# Antibody swaps against a Delftia DNA-binding protein

A lone glutamate sits among arginines and lysines at the binding site on our target, Replication region DNA-binding N-term from Delftia. The binder is an antibody Fv. All structures and binding effects here are computed, and none has been measured.

Target: MSRPDELSKQQEEASQKNDESIIEAFKKLEAEVGPGRRLPTVETVASMSGVARNTVRNRDWALKRLKHIKEAYKAARVGKDIAAGAESQPTPAQLVTALQEQVDGLLRQNAMLYEEVLYLRKLVATKDLELDELRSSRELSGNVRYLR

Starting antibody: VH: QVQLQQSDAELVKPGASVKISCKASGYTFTDFPMHWAKQKPEQGLEWIGYIDPSDGLTKYNEKFKGKATLTADKSSSTAYMQLNSLTSEDSAVYFCKRFGVDHWGQGTTLTVSS VL: DIQMTQSPASLSVSVGETVTITCRASENIDDDLAWYQQKQGKSPQLLVYAADILGDGVPSRFSGSGSGTQYSLKINSLQSEDFGSYYCQHLSSTQLTFGGGTRLEIK

Backbone model:
């Protein structure tokens, strides 16, 4: 059996690989076009990533990204209905309802994207502080240089 | 356009076997598993199993193991379900369904009668 | 195996009324749920997928909601063409699990 610190490193590496697999699945899901497109669900992401559903479900960022994809699907449906209206003319009331649903979907998507930008900005600021601390620590240590 | 065309209704005697077909068009047949479901008159839907046409891998509902056999022919883009040792309990409408949400065959009615 | 419990088994209602059909899963299914309408003698037709996304061409009077183990299909302002049977289905890559169905009849 691995020592406790070795086990912690193994868990960290497995989690990072899972994150990378999930991110790749999202890239493919977001890029899908045409008939038979995959469903925007936890099961789909888990299957594409080769991980358990709990692995996806336990990542708040993954659930938020999935919600964004679902809103894009709702927005795309409204646009498709308007574009296809030549064969089946919608009434003015039906068109208003469809456009209101599209606007609502886009507003939700916009709010979610804004929250993601704010989160990413905070993460960058946190990483910048960590880098400054590491540079300061390395500078104090590195002032002792051996001639070889 | 995705279309699943099933074979015609069957009237058979108890103890016989029947093979129901489901011909796929409008997509790459080997890209998606094909599922089968049973619906008795005025009753709900029951899952039978699936086949992945790319490699022939199957999975069955335990209730239908030994009863149903799923196969696929890549060259004709056709999935098949064979039902063995038929009894009146097998009288139902059988559907093929491609993996996804809205791709169903039209159904094949099987009547098992003495 | 996941079990889906659908209720009610049948409803008798009038045109213009609002109907709610529910489906309970035996465990969290993460919105992997679809709703289908089936007219007599026809194959099921998609209404809602991923719990709350309307299928293409489905009227906005239909809506899905819910999460975890509890899901609902709502039909606002019923039309005469809405009568028929309704099924929930758990969307799994490896199997299909259906609810018992709801027959919606004209009163």
């Amino acid at each position: 059996m691995s020592r406790p610190d070795e086990l912690s490193k193994q868990q960290e590496e497995a989690s990072q690989k899972n994150d990378e697999s999930i991110i790749e699945a999202f890239k493919k899901l977001e890029a899908e076009v045409g008939p038979g497109r995959r469903l925007p669900t936890v099961e789909t992401v888990a299957s594409m990533s080769g991980v358990a559903r709990n692995t996806v479900r336990n990542r708040d960022w993954a659930l938020k990204r999935l919600k964004h994809i679902k809103e894009a699907y709702k927005a795309a449906r409204v646009g498709k209905d308007i574009a296809a209206g030549a064969e089946s003319q919608p009434t003015p009331a039906q068109l208003v309802t469809a456009l209101q649903e599209q606007v609502d979907g886009l507003l939700r998507q916009n709010a979610m994207l804004y929250e993601e930008v704010l989160y990413l900005r905070k993460l960058v600021a946190t990483k910048d502080l960590e880098l400054d601390e590491l540079r300061s620590s390395r500078e104090l240590s590195g002032n002792v240089r051996y001639l070889r | 356009q995705v279309q699943l065309q099933q074979s015609d209704a069957e009237l058979v005697k108890p103890g016989a076997s029947v093979k129901i077909s489901c011909k796929a068009s409008g997509y790459t047949f080997t890209d998606f598993p094909m599922h089968w479901a049973k619906q008795k008159p005025e009753q709900g839907l029951e899952w039978i199993g699936y086949i992945d046409p790319s490699d022939g891998l199957t999975k069955y509902n335990e209730k239908f193991k030994g009863k149903a056999t799923l196969t696929a022919d890549k060259s004709s883009s056709t999935a098949y379900m064979q039902l063995n040792s038929l009894t009146s309990e097998d009288s139902a409408v059988y559907f093929c369904k491609r993996f996804g949400v809205d791709h169903w065959g039209q159904g094949t009615t099987l009547t098992v009668s003495s | 195996d996941i079990q889906m419990t659908q209720s009610p088994a049948s409803l008798s209602v009038s045109v213009g009324e609002t109907v709610t059909i529910t489906c309970r899963a035996s465990e969290n299914i993460d919105d992997d749920l679809a709703w289908y309408q089936q007219k007599q003698g026809k194959s099921p037709q998609l209404l809602v997928y991923a719990a709350d996304i309307l299928g293409d061409g489905v009227p906005s009077r239909f809506s899905g909601s819910g999460s975890g183990t509890q899901y609902s299909l709502k039909i606002n302002s019923l039309q005469s063409e809405d009568f028929g049977s309704y099924y929930c289905q758990h969307l799994s890559s490896t199997q299909l699990t259906f609810g018992g169905g709801t027959r919606l009849e004209i009163k």

HC and LC mark the antibody's heavy and light chains, and unmarked residues belong to the target. Numbering runs sequentially along each chain. Each candidate is built from the current lead and compared with it.

## LC Leu91Gly

LC Leu91, in CDR-L3, packs against Leu39. Does glycine make a weaker or stronger partner? Stronger, the prediction says, and this becomes the current lead.

The glycine makes no lasting contact. LC Asp32 loses hydrogen bonds to Thr41 and the Glu43 backbone, but also escapes Glu43's like charge. Relief of crowding or repulsion may explain the gain.

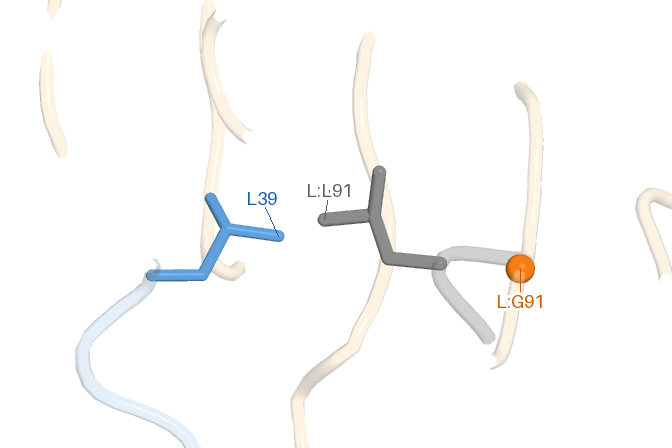
LC Leu91Gly beside Leu39, with the old side chain gray, the new residue orange and the target blue. Throughout, dashed lines are the polar contacts of just the one model drawn; a bond that most other predictions lack is treated as absent in the text.

## LC Asp32Glu + LC Tyr49Arg + LC Ala50Arg

LC Asp32 touches Thr41, and framework residue LC Tyr49 lies against Leu39, Pro40 and Tyr73. LC Ala50 meets Pro40 and hydrogen-bonds to Lys70 through its backbone. Are these swaps likely to hurt? Yes, predicted binding falls sharply.

No reliable pose emerges. Arginines plausibly suit neither the hydrophobic patch nor nearby Lys70, though no swap is isolated.

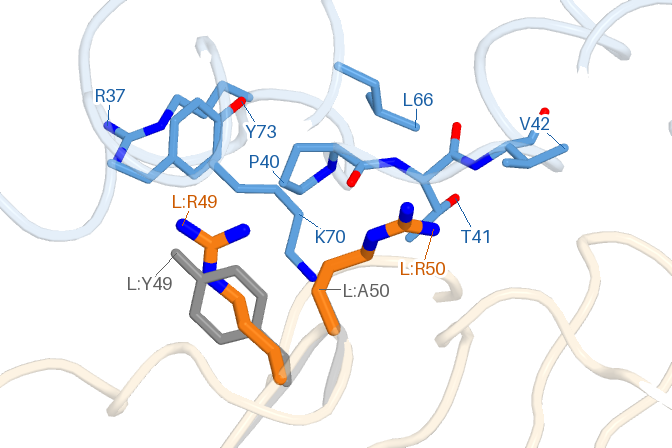
LC Ala50Arg and LC Tyr49Arg overlaid on the earlier pose, near Pro40, Lys70 and Tyr73.

## HC Gly100Met + LC Ile29Leu

HC Gly100, in CDR-H3, grazes Leu39, while LC Ile29 grazes Arg53. Should this pair be avoided? Not necessarily: it is predicted to be about neutral, and the current lead stays.

HC Met100 packs against Arg38 and Thr44 and forms a backbone hydrogen bond with Leu39, while LC Leu29 remains marginal. Losses elsewhere, including LC Asp52's salt bridge to Lys70, may offset the gains.

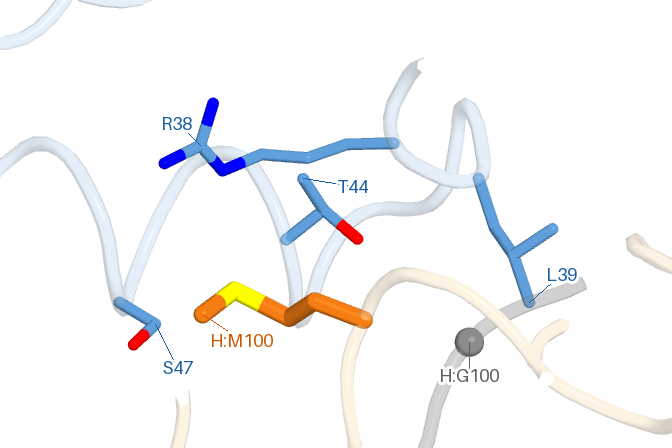
HC Gly100Met with Arg38, Leu39, Thr44 and Ser47.

## HC Gly100Met + LC Ile29Leu + LC Gly55Gln

The same pair returns with a swap at LC Gly55, whose backbone hydrogen-bonds to Arg77 from CDR-L2. Does binding go down? No, it is predicted to rise, and all three swaps enter the current lead.

HC Met100 makes the contacts just described, and LC Asp32 gains a hydrogen bond to the Val42 backbone. Only LC Gln55 separates this candidate from the previous one, so it appears to tip the balance. Its own contact is unchanged, leaving the reason unclear.

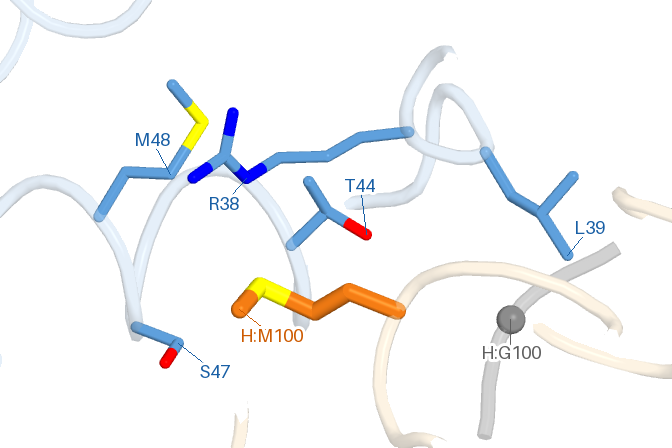
HC Gly100Met among Arg38, Leu39, Thr44 and Met48.

## LC Ala50Leu + LC Ile53Asn + LC Gly91Ile

LC Ala50 touches Lys70, LC Ile53 nestles against Lys70, Tyr73 and Lys74, and LC Gly91 brushes Glu43. Do these swaps damage binding? They do, severely, in the prediction.

The complex cannot be placed with confidence. Asparagine may serve the aromatic ring and lysine stems poorly, and the other swaps may add crowding.

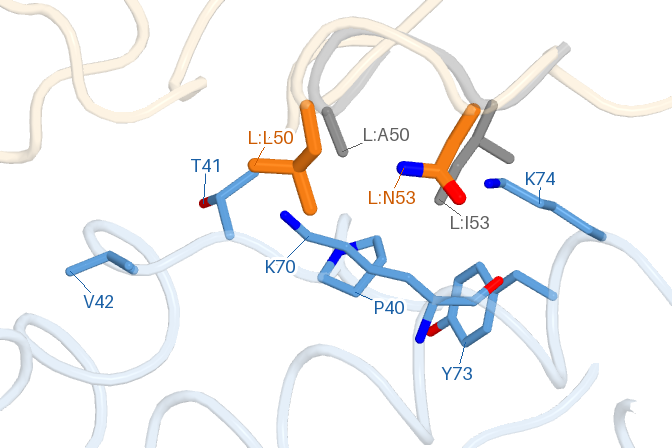
LC Ile53Asn and LC Ala50Leu overlaid on the earlier pose, near Lys70, Tyr73 and Lys74.

## LC Asp56Gly

LC Asp56 forms a salt bridge with Lys80. Is the glycine version a weaker or stronger partner? Weaker, according to the model.

Glycine holds no steady contact. As this is the only swap, the missing charge pair is the likely cause.

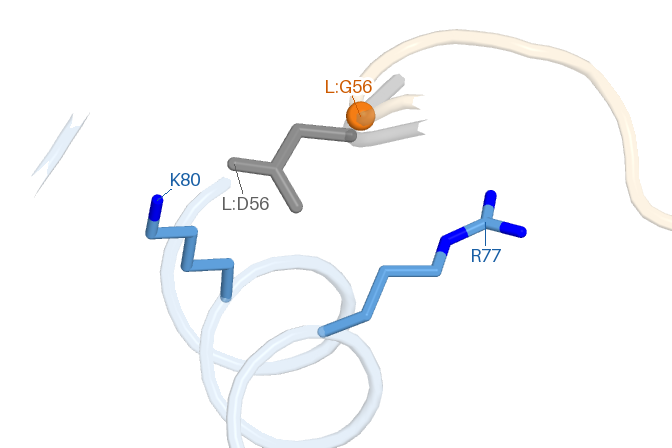
LC Asp56Gly near Arg77 and Lys80.

## LC Asp30Ser + LC Tyr49Trp

LC Asp30, in CDR-L1, forms salt bridges with Arg53 and Arg57 and packs against Val42. LC Tyr49 covers Leu39, Pro40 and Tyr73. Is this pair likely to hurt? Yes, the predicted loss is large.

LC Ser30 hydrogen-bonds to Arg57 but cannot supply a charge. LC Trp49 keeps the old contacts and extends to Gly34 and Pro35. The lost salt bridges are a likely cause, although the larger ring could contribute.

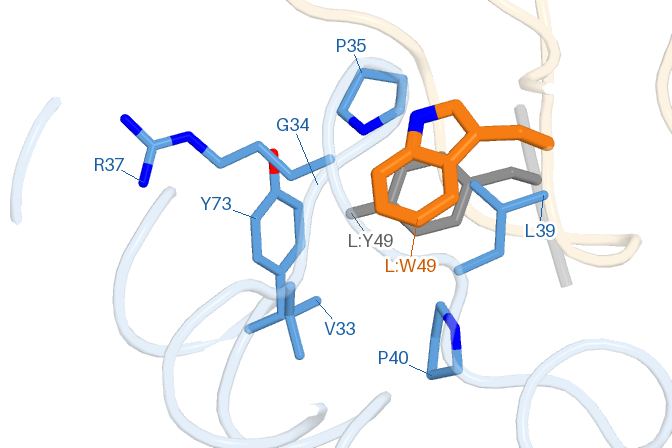
LC Tyr49Trp with Gly34, Pro35, Leu39, Pro40 and Tyr73.

## LC Asn28Trp + LC Ala50Val + LC Asp56Trp

LC Asn28 skims Arg53 and Arg57, LC Ala50 touches Lys70, and LC Asp56 pairs with Lys80. Should these swaps be avoided? As a set, yes: computed binding drops.

LC Trp28 hardly engages, LC Val50 adds packing on Leu39 and Thr41, and LC Trp56 lies against Arg77 and Lys80. The pose shifts, and HC Met100 loses Arg38 and Leu39. The extra packing apparently cannot repay this and the missing Lys80 salt bridge.

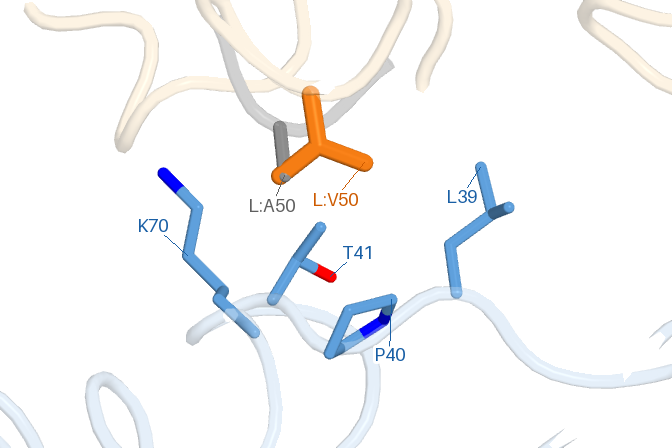
LC Ala50Val with Leu39, Pro40, Thr41 and Lys70.

## LC Asp30Trp + LC Asp52Gln

LC Asp30 pairs with Arg53 and Arg57, and LC Asp52 with Lys74. Does binding go down without these acids? Yes, steeply, in the prediction.

LC Trp30 rests on Arg57 and Leu63, while LC Gln52 hydrogen-bonds to Lys74. Neutral contacts seem poor substitutes for salt bridges on this positive surface.

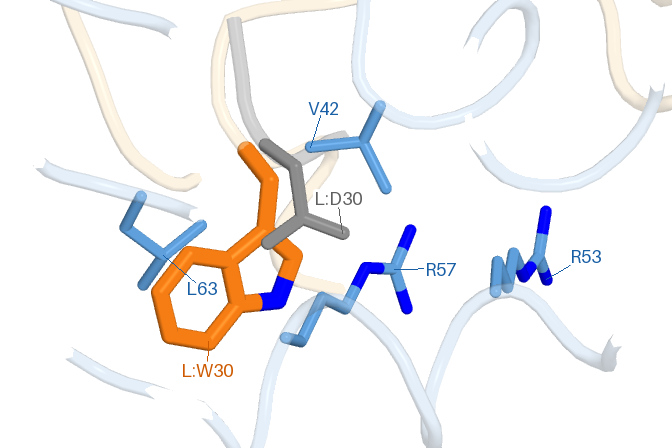
LC Asp30Trp with Val42, Arg53, Arg57 and Leu63.

## LC Asn28Met + LC Ser93Pro

LC Asn28 lightly touches Arg53 and Arg57, as LC Ser93 does Glu43. Do these swaps damage binding? They do, and the modelled loss is large.

Both new residues remain peripheral, so the contacts do not explain it. Proline might distort CDR-L3.

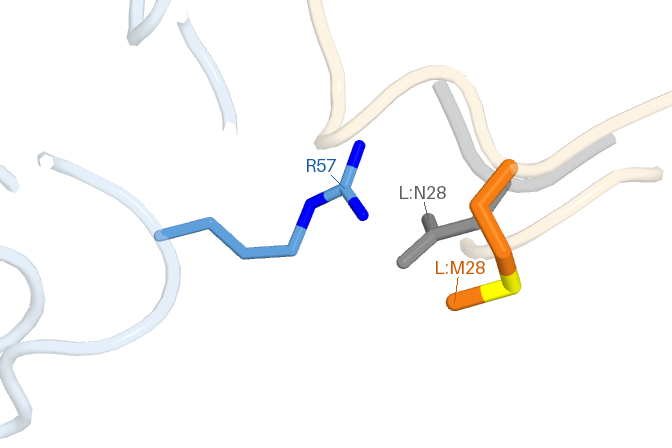
LC Asn28Met near Arg57.

## HC Met100Asp + LC Ser92Asn

HC Met100 packs against Arg38 and Thr44 and bonds to the Leu39 backbone, while LC Ser92 touches Glu43. Is this candidate a weaker or stronger partner? Much weaker, the model suggests.

HC Asp100 keeps Arg38 and the backbone bond but loses Thr44, and HC Val101 leaves Arg38. LC Asn92 still touches Glu43. A short, charged side chain may fill methionine's space poorly, though the swaps share the result.

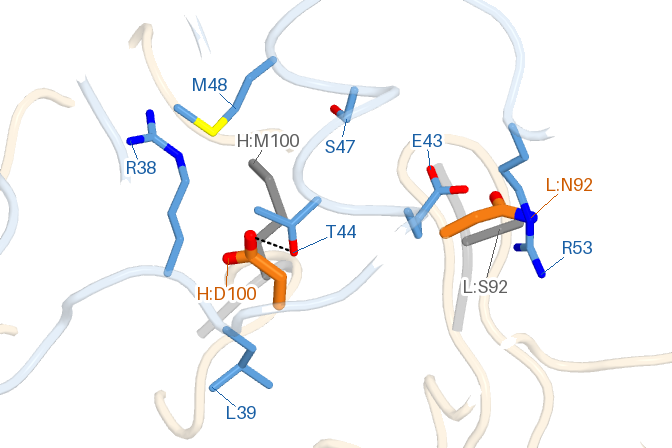
HC Met100Asp and LC Ser92Asn with Arg38, Leu39, Glu43 and Thr44.

## LC Asp31Gly + LC Tyr49Phe

LC Asp31 now only brushes Lys70, and LC Tyr49 lies against Leu39, Pro40 and Tyr73. Is this pair likely to hurt? No, it is predicted to help, and both swaps join the current lead.

LC Gly31 has no persistent contact, while LC Phe49 keeps the ring's packing. Shedding a hydroxyl and an underused charge may make the interface easier to bury, but neither swap earns the credit alone.

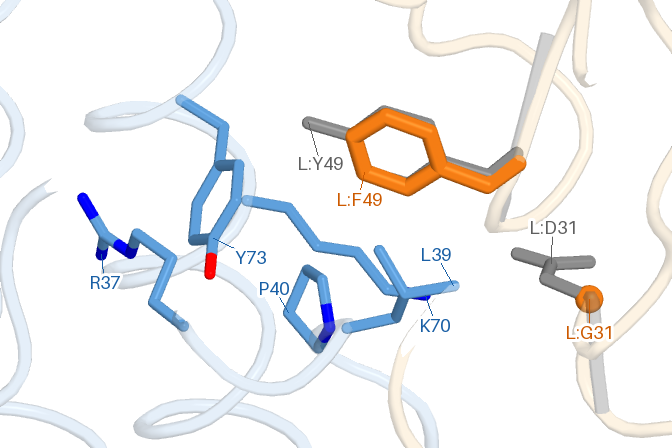
LC Tyr49Phe and LC Asp31Gly with Leu39, Pro40, Lys70 and Tyr73.

## HC Val101Ala + LC Leu29Phe + LC Asp32Tyr

HC Val101 packs against Gly36 and Arg38, and LC Leu29 grazes Arg53. LC Asp32 touches Thr41 and hydrogen-bonds to the backbone of Val42 and Glu43. Should this set be avoided? Yes, predicted binding falls heavily.

No dependable pose is found. Tyrosine may fit badly where a small acid meets the backbone, though the other swaps could also be responsible.

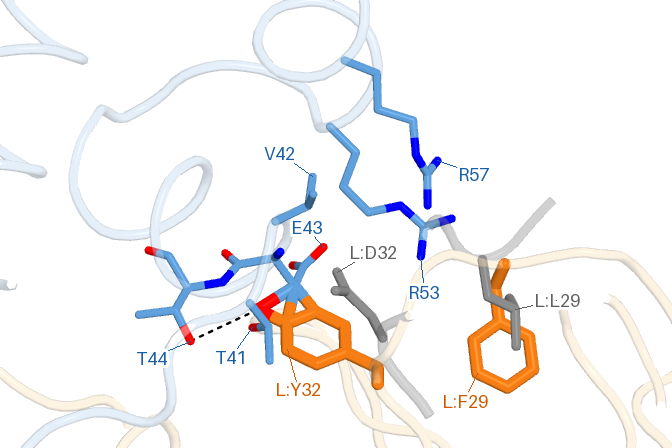
LC Asp32Tyr and LC Leu29Phe near Thr41, Val42, Glu43 and Arg53.

## LC Asp30Tyr + LC Asp32Glu

LC Asp30 pairs with Arg53 and Arg57, while LC Asp32 holds the Val42 and Glu43 backbone. Does binding go down? Yes, it is expected to.

LC Glu32 preserves the backbone bonds, but LC Tyr30 merely packs against Arg57. Salt bridges from LC Glu27 to Arg53 and LC Asp52 to Lys74 also vanish. Lost charge pairing probably outweighs new contacts elsewhere.

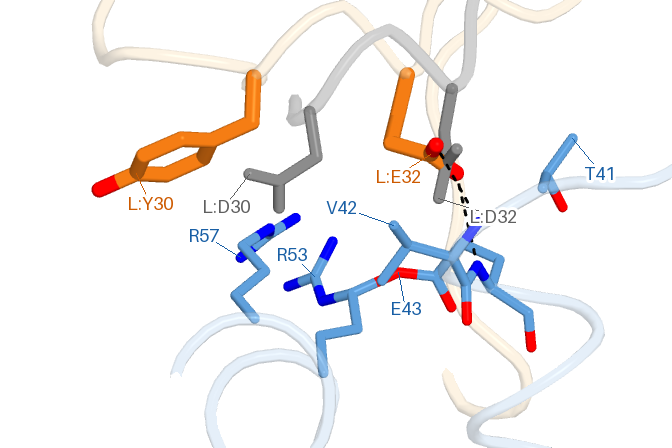
LC Asp32Glu and LC Asp30Tyr with Val42, Glu43, Arg53 and Arg57.

## HC Met100Glu

HC Met100 sits against Arg38 and Thr44, with its backbone bonded to Leu39. Does glutamate damage binding? It does, greatly, in the computation.

HC Glu100 retains only Thr44, and HC Val101 loses Arg38. As with aspartate, an acid seems ill suited here despite the neighboring arginine, perhaps because its charge is partly buried near Glu43.

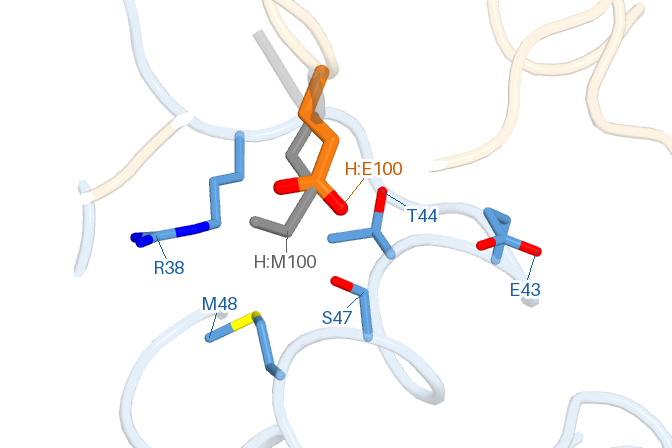
HC Met100Glu with Arg38, Glu43, Thr44 and Met48.

## LC Asp30Asn + LC Asp32Leu

LC Asp30 engages Arg53 and Arg57, and LC Asp32 bonds to the Val42 and Glu43 backbone. Do these swaps make a weaker or stronger partner? Far weaker, by prediction.

The model settles on no trustworthy pose. Asparagine lacks the charge and leucine's side chain cannot hydrogen-bond, so both attachments are probably compromised.

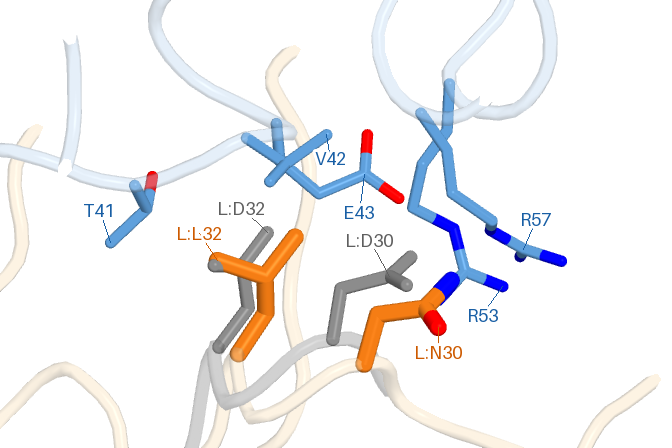
LC Asp32Leu and LC Asp30Asn overlaid on the earlier pose, near Val42, Glu43, Arg53 and Arg57.

## What this target wants

The best design carries HC Gly100Met + LC Ile29Leu + LC Asp31Gly + LC Tyr49Phe + LC Gly55Gln + LC Leu91Gly. It is predicted to bind far better than the start, with a confidently modelled interface.

Final antibody: VH: QVQLQQSDAELVKPGASVKISCKASGYTFTDFPMHWAKQKPEQGLEWIGYIDPSDGLTKYNEKFKGKATLTADKSSSTAYMQLNSLTSEDSAVYFCKRFMVDHWGQGTTLTVSS VL: DIQMTQSPASLSVSVGETVTITCRASENLDGDLAWYQQKQGKSPQLLVFAADILQDGVPSRFSGSGSGTQYSLKINSLQSEDFGSYYCQHGSSTQLTFGGGTRLEIK

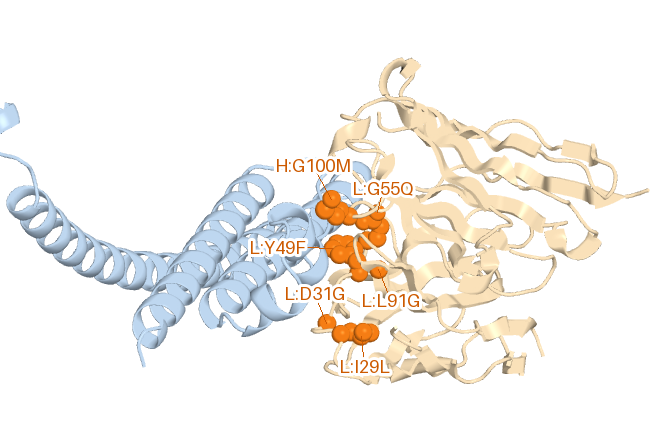
The final complex, with the target pale blue, the binder pale orange and side chains that differ from the start as orange spheres.

The predictions favor acids facing the target's basic helix residues: LC Glu27 at Arg53, LC Asp30 at Arg53 and Arg57, LC Asp52 at Lys74, and LC Asp56 at Lys80. Only LC Asp56 is tested alone, but every candidate replacing LC Asp30 fares worse. LC Asp32 supplies a compact hydrogen-bond acceptor for the Val42 and Glu43 backbone.

Elsewhere they favor hydrophobic packing: LC Phe49 on Leu39, Pro40 and Tyr73, LC Ile53 among Lys70, Tyr73 and Lys74, and HC Met100 and HC Val101 beside Arg38. The best design also keeps LC positions 31, 50 and 91 small, with glutamine at LC 55.

They argue against an acid at HC 100 and against trading salt bridges for neutral contacts. More tentatively, since these come from combined swaps, they discourage arginine at LC 49 and 50, large hydrophobic side chains at LC 32, and proline at LC 93.